Mutating a minibinder against a winged helix-turn-helix protein

Our target was a winged helix-turn-helix domain-containing protein from an uncultured Acetatifactor species.

Its sequence: MSCWCVLKRNECSQNVYRMDNVAIHEKEHMVLLDGNPVELKPMEYSLLLMLVRHPNMVFSREQLLQEVWGDRYFGETRTVDNHIAILRKKLNWSEKIVTVHRVGYKLEVR

We began with this 72-residue minibinder: SDLRIAEALRERVREALRNGEPDDMSTMFRIIDEIVEEFGEEAKRVINAFYDAFDETGSVYRSSRIVARELQ

A model of the two together, with the target as the first chain:
């Protein structure tokens, strides 16, 4: 699936991503795990959106830092690792967010 | 110099919110662009602190005040 918003013609402006037991209501900035709200910090949420918009695509830590934090962030790429760990924990996605050794991270969907 | 940049950050945040811009990430990125344009690499510590504060608070208003306190 190359574009989530084309699944329903009249709903491209209502981006809802559903993966396993997680639902992401983009317009409301709301994430549900098994129907229950999960609180994500702003950058955790943005990182999640980046991954769900590009399933099975491998992103380097540098790419994620630049795409999610922007080109003006002067922090370390270890920030990405920390946020990935938090996402895995908060969403119970330790097997969904895959570390690709020496390359980066991907959200794996079948 | 960090204090001066932090004060400039606070002023730009106040002005943006007074002009009706949302207190969210979009305003944060726009203000960061302006600070980098004005101060260049001298703003590095202030910008990093602003990012960290925003990630905790979700608010450019609260974050700009936290940055000023921390760099005092």
């Amino acid at each position: 699936m190359s574009c989530w918003c084309v699944l329903k013609r009249n709903e491209c402006s209502q981006n809802v991503y559903r993966m396993d037991n997680v639902a992401i209501h983009e317009k409301e900035h709301m994430v549900l795990l098994d129907g229950n709200p999960v609180e994500l910090k702003p950058m955790e949420y943005s990182l999640l959106l980046m991954l769900v918009r590009h399933p099975n695509m491998v992103f380097s830590r540098e790419q994620l830092l630049q795409e999610v934090w922007g080109d003006r962030y002067f922090g370390e790429t270890r920030t990405v690792d920390n946020h990935i760990a938090i996402l895995r924990k908060k969403l119970n996605w330790s097997e969904k967010i895959v570390t690709v050794h020496r390359v980066g991270y991907k959200l794996e969907v079948r | 110099s960090d204090l001066r940049i932090a004060e400039a950050l606070r002023e730009r945040v106040r002005e943006a919110l007074r002009n009706g811009e949302p207190d969210d990430m979009s305003t944060m990125f726009r203000i960061i662009d302006e600070i980098v344009e004005e101060f260049g690499e001298e703003a590095k510590r202030v910008i990093n602190a602003f990012y960290d504060a925003f990630d905790e608070t979700g608010s450019v208003y609260r974050s700009s005040r936290i940055v000023a306190r921390e760099l005092q």

The site on the target combined helical residues P42, M43, E44, S46, V68, W69 and H83 with loop residues K41, R72, Y73, F74 and G75. The binder faced it with its second and third helices.

All structures here were computed, as were all effects on binding, and none was measured. Each mutant was made from the best design so far, the incumbent, and compared with it. Mutations always refer to the binder.

1. The first mutant combined V36→Q, F54→Y and D55→V, and was predicted to bind far worse. On helix 2, V36 had rested against target R72. On helix 3, F54 had covered target P42, while D55 hydrogen-bonded to the target's H83 and M43 backbone. Valine's side chain cannot make those bonds, but with no reliable model of the complex, the blame could not be divided.

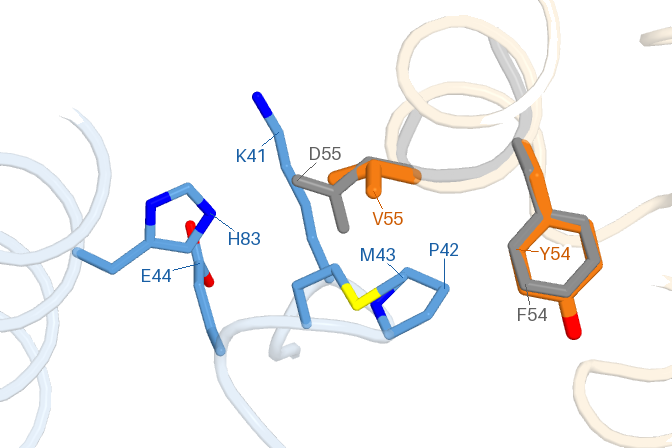
D55→V and F54→Y laid onto the incumbent's pose near target P42, M43 and H83, with old side chains gray, new ones orange and target residues blue. These views use one predicted model apiece and draw its polar contacts as dashes; the text follows the consensus of the predictions, so the two can differ.

2. D55→M, on its own, was also predicted to bind far worse. Methionine could in principle lie against target M43, as aspartate had, but it is a poor hydrogen-bond partner, and no convincing pose emerged. The polar contacts at this position probably mattered.

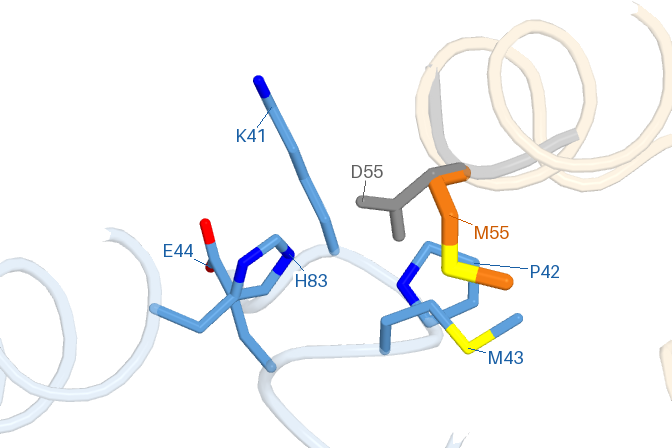
D55→M overlaid on the incumbent's pose, beside target M43 and H83.

3. With K44→R and D55→Q, the design was predicted to bind better, and it became the incumbent. On helix 3, arginine lay against target F74 just as lysine had. Glutamine preserved the hydrogen bonds to the target's M43 backbone and H83, and added packing against target K41. Position 55 evidently did not need a charge, although either mutation could have supplied the gain.

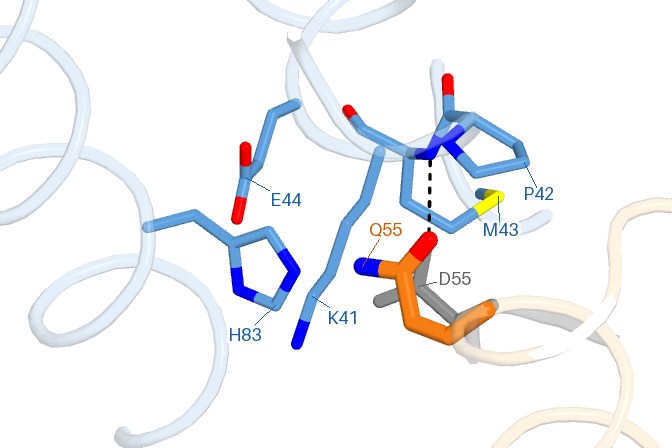
D55→Q among target K41, M43 and H83.

4. Next came R44→D with Y51→F, a pair predicted to bind far worse. Y51, on helix 3, had nestled among target M43, W69 and Y73 and hydrogen-bonded to the W69 backbone. Phenylalanine lacks the hydroxyl for that bond, and aspartate lacks arginine's long reach toward target F74. Either loss might explain why the mutant could not be placed with confidence.

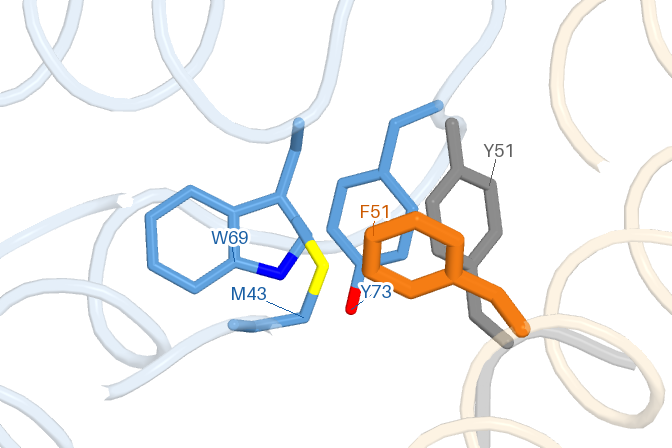
Y51→F superimposed on the incumbent's pose, with target M43, W69 and Y73.

5. The mutant carrying M25→Q, E41→P and E56→R was predicted to bind much worse. Binder M25, on helix 2, had covered target P42 and M43. On helix 3, E41 had touched target F74, and E56 had formed a salt bridge with target K41. No trustworthy pose remained, and there were several suspects: a polar group on a nonpolar patch, a proline in a helix, and a positive charge facing lysine.

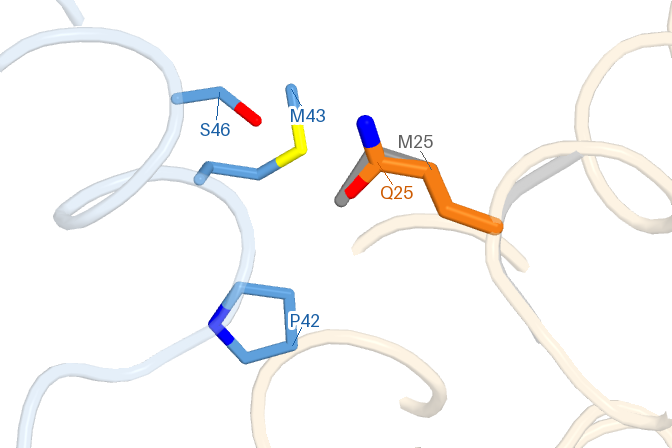
M25→Q laid onto the incumbent's pose, near target P42, M43 and S46.

6. For F29→Y, R30→D and Y51→F together, the prediction was far worse binding. On helix 2, F29 had leaned on target W69, whereas R30 had no lasting partner. The new arrangement was uncertain. Removing the Y51 hydroxyl had again accompanied a large loss, though again alongside other changes.

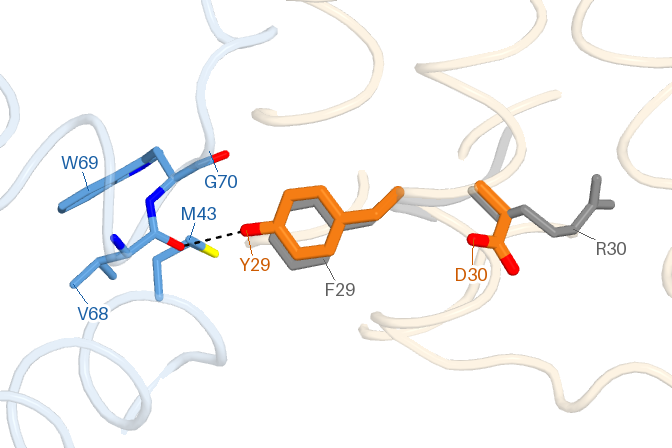
F29→Y and R30→D, with target M43, V68 and W69.

7. A single mutation, V36→F, was predicted to bind far worse. In the incumbent, valine fitted against target R72 and F74. An aromatic ring can suit both partners, yet the mutant found no dependable pose. Perhaps the larger side chain had too little room in these surroundings.

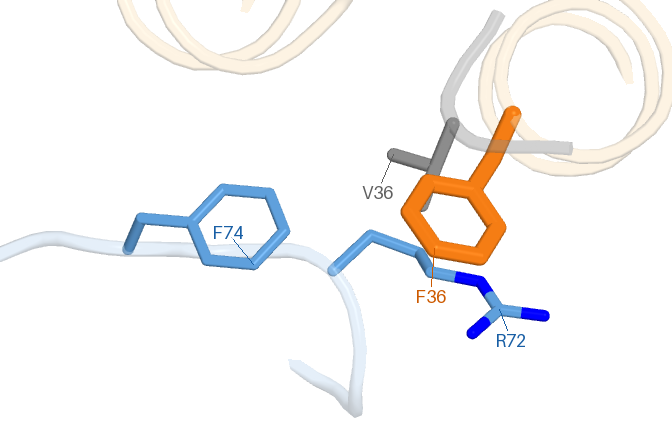
V36→F beside target R72 and F74.

8. Combining F29→Y, V36→E and R44→D gave a mutant predicted to bind much worse. The original side chains had packed against target W69, R72 and F74, and each replacement was either more polar or shorter. Carboxylates near the F74 ring seemed a poor match, but the modelled complex was too uncertain to confirm that.

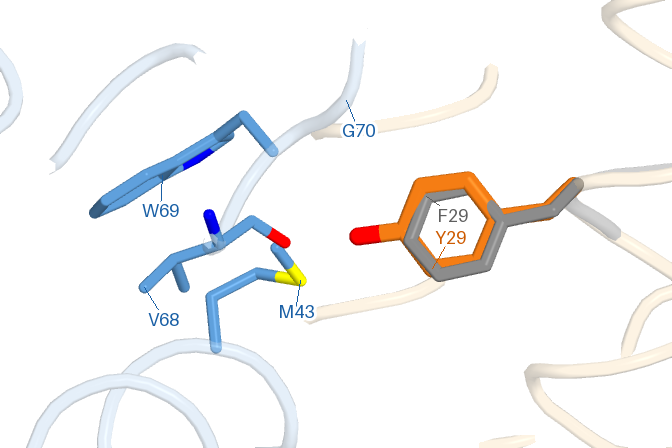
F29→Y overlaid on the incumbent's pose, near target V68 and W69.

9. F29→N with F54→Y was likewise predicted to bind far worse. Asparagine removed the ring that had met target W69, and tyrosine added a hydroxyl to the ring on target P42. Either could have disturbed nonpolar packing, though no credible pose was available to show how.

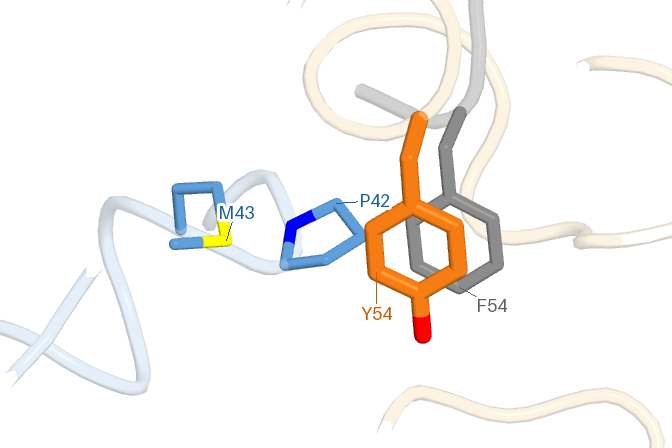
F54→Y next to target P42 and M43.

10. Then came F29→K alone, and predicted binding was far worse. This time there was a pose to inspect: lysine still lay against target W69 and added a hydrogen bond to the backbone of target V68. Those contacts did not explain the loss, although a flexible chain may have replaced the ring's packing poorly.

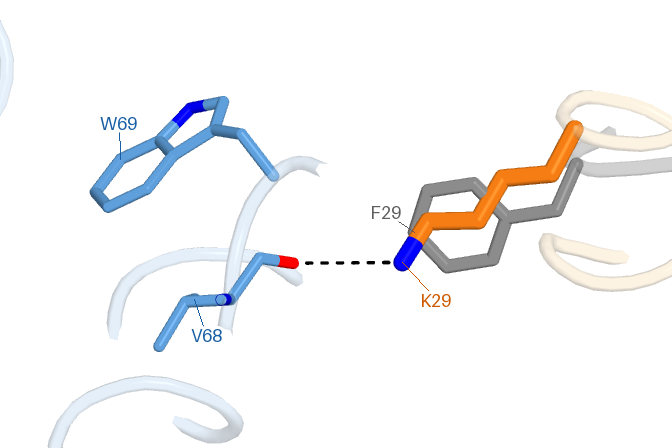
F29→K with target V68 and W69.

11. V36→A and F54→H together were predicted to bind much worse. Alanine offered less surface to target R72 and F74, and histidine put a smaller, more polar ring where phenylalanine had covered target P42. The binder's placement became unreliable, plausibly because packing had thinned at one or both spots.

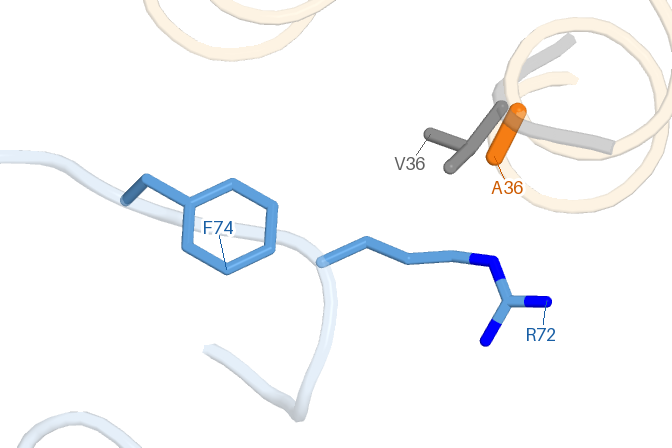
V36→A near target R72 and F74.

12. The combination of I32→A, V36→F and Q55→D was predicted to bind better, and all three mutations entered the incumbent. F36 packed against target R72 and F74, while A32, a helical turn away, only grazed the R72 that isoleucine had rested on. The restored D55 kept the hydrogen bonds to target M43 and H83. Elsewhere, binder M28 met target M43, binder N48 met target Y73, binder I47 shifted from target F74 to R72, and binder F29 lost its packing on target W69. Recall that V36→F alone had fared badly. Trimming residue 32 may have made room for the ring, though no mutant isolated that effect.

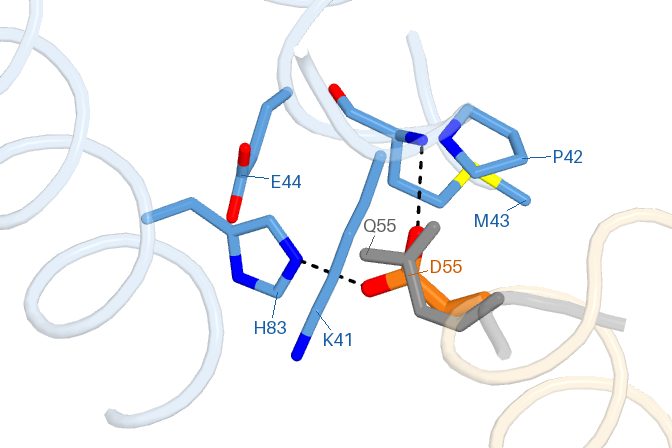
Q55→D among target K41, M43 and H83.

13. Against this new incumbent, I47→V, F54→L and E56→R were predicted to bind far worse. These helix 3 mutations shortened the side chain on target R72, removed the ring on target P42, and reversed the charge paired with target K41. Repulsion from that lysine was a reasonable suspect, but without a reliable pose it remained one of several.

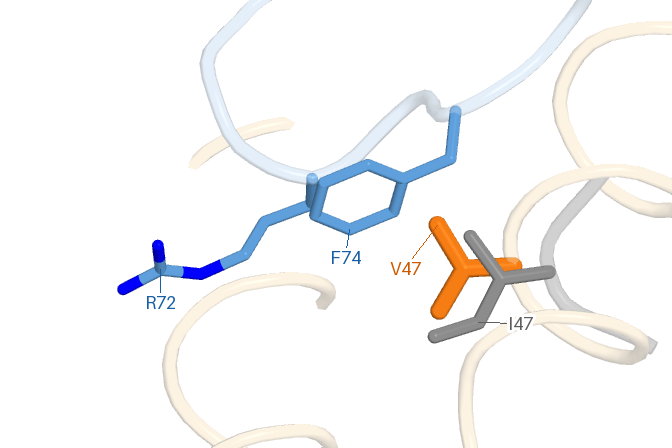
I47→V with target R72 and F74.

14. Much worse binding was also predicted for Y51→F, D55→A and G58→Y. The first two removed the groups that hydrogen-bonded to target W69, M43 and H83. The third put a bulky ring on a loop glycine that had only brushed target P42. The complex could not be modelled convincingly.

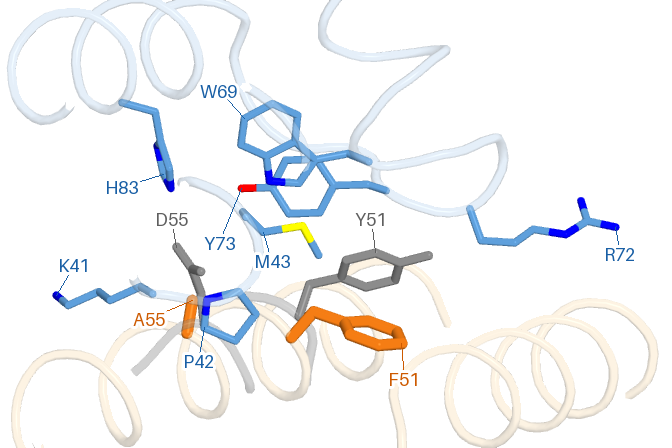
Y51→F and D55→A laid onto the incumbent's pose, with target M43, W69, Y73 and H83.

15. With E41→D, the mutant was predicted to bind about as well as the incumbent, which stayed in place. By now binder E41 had no persistent contact with the target, and aspartate made none either. Shortening an unengaged side chain while keeping its charge apparently mattered little.

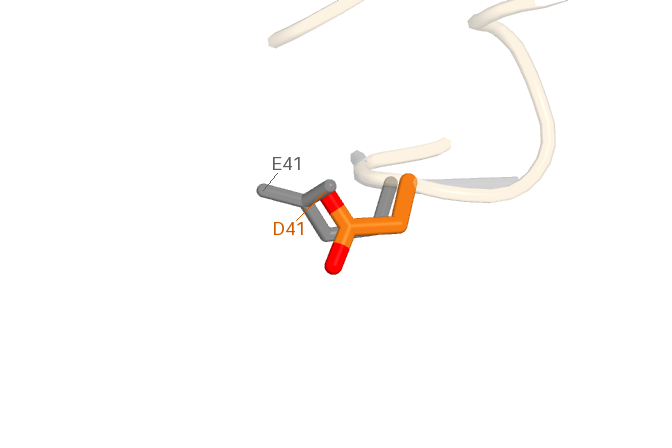
E41→D, with no target residue near enough to be drawn.

16. F29→K was tried again, and this time it was predicted to bind better and was carried forward. The phenylalanine had been only skimming target V68 and W69. Lysine hydrogen-bonded to the V68 backbone, although binder M28 lost its contact with target M43. In mutant 10, this mutation had replaced a ring that was packing against W69. Here it probably gained the bond while giving up much less.

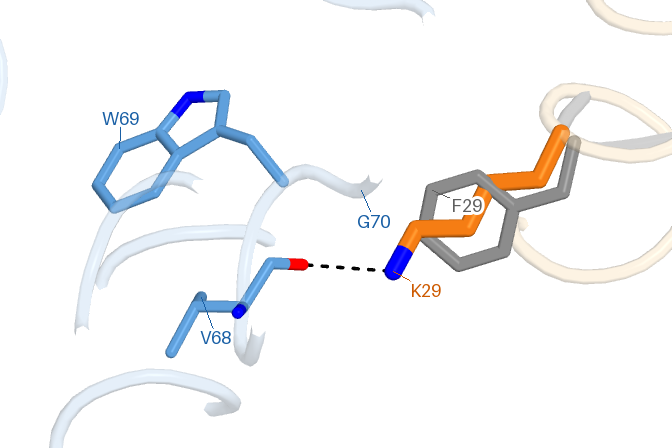
F29→K beside target V68, W69 and G70.

17. F36→Q left the design predicted to bind far worse. Glutamine still reached target R72 but no longer packed against target F74, and binder N48 lost a hydrogen bond to the backbone of target G75. This suggested that the ring both supplied nonpolar contact and helped seat the target loop against the binder.

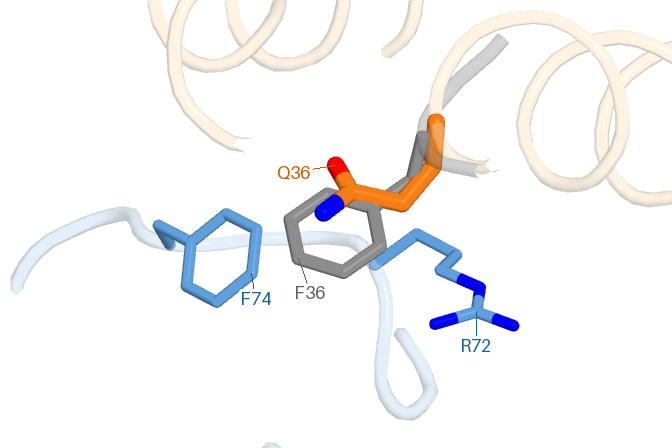
F36→Q next to target R72 and F74.

18. The mutant with M25→Y, F36→E and D55→Y was predicted to bind much worse. Glutamate replaced the ring against target R72 and F74, while bulky tyrosines replaced side chains that had fitted around target P42, M43 and H83. Crowding and lost packing were both plausible, but no clear pose emerged.

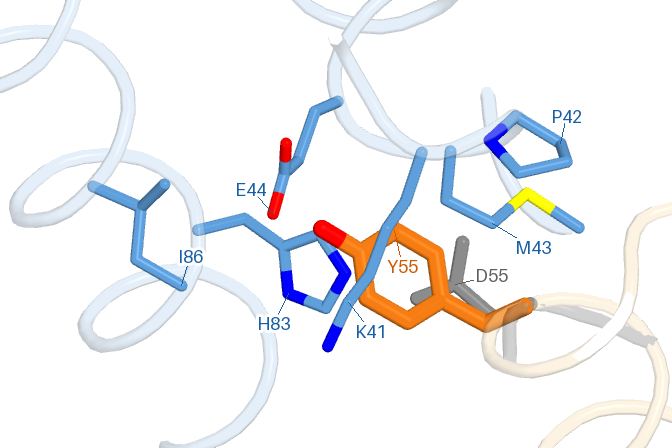
D55→Y superimposed on the incumbent's pose, near target M43, H83 and I86.

19. M25→Y and D55→Y, now joined by R44→D, were again predicted to bind far worse. Binder F36 was intact, yet the placement remained uncertain. The tyrosines may have crowded target M43, or aspartate may have lost arginine's packing against target F74, and this mutant could not separate the two.

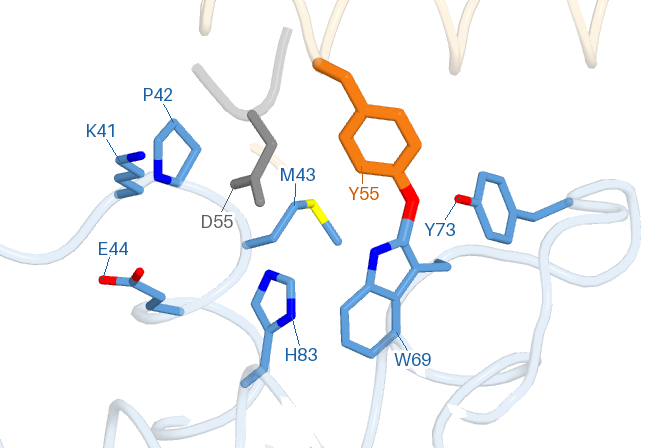
D55→Y with target M43, W69, Y73 and H83.

The best design overall was mutant 16, which was predicted to bind far better than the start. It carried F29→K, I32→A, V36→F and K44→R, with position 55 back at aspartate.

Its sequence: SDLRIAEALRERVREALRNGEPDDMSTMKRIADEIFEEFGEEARRVINAFYDAFDETGSVYRSSRIVARELQ

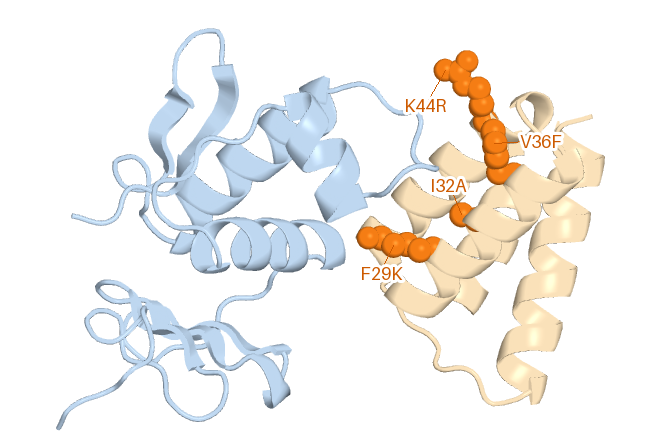
The final complex, with the target pale blue, the binder pale orange and the side chains that differ from the start as orange spheres.

So what did this target want from a binder? Around its R72 and F74, the predictions favored broad packing surfaces: the binder's F36 ring, I47, and a long side chain such as arginine at 44. The ring was favored only in designs that also had alanine at 32 and aspartate at 55. Polar contacts surrounded this packing, with binder D33 pairing with target R72, N48 bonding to the target's F74 and G75 backbone, and D52 bonding to target Y73, though these binder positions were never mutated.

Across the rest of the site, the predictions favored nonpolar M25 and F54 over target P42, tyrosine at 51 to pack and bond to the target's W69 backbone, and an acidic residue at 56 facing target K41. Those preferences rested on combined mutations. The evidence was more direct for a hydrogen-bonding aspartate or glutamine at 55, facing target M43 and H83, and for lysine at 29, which helped only after the ring there had lost its packing.

The predictions disfavored methionine at 55 and glutamine in place of F36, along with combinations that put other nonpolar or bulky residues at 55, removed the Y51 hydroxyl, placed aspartate at 44 or reversed the charge at 56. They also favored retesting a mutation once its neighbors had changed, since both V36→F and F29→K were rejected in one setting and kept in another.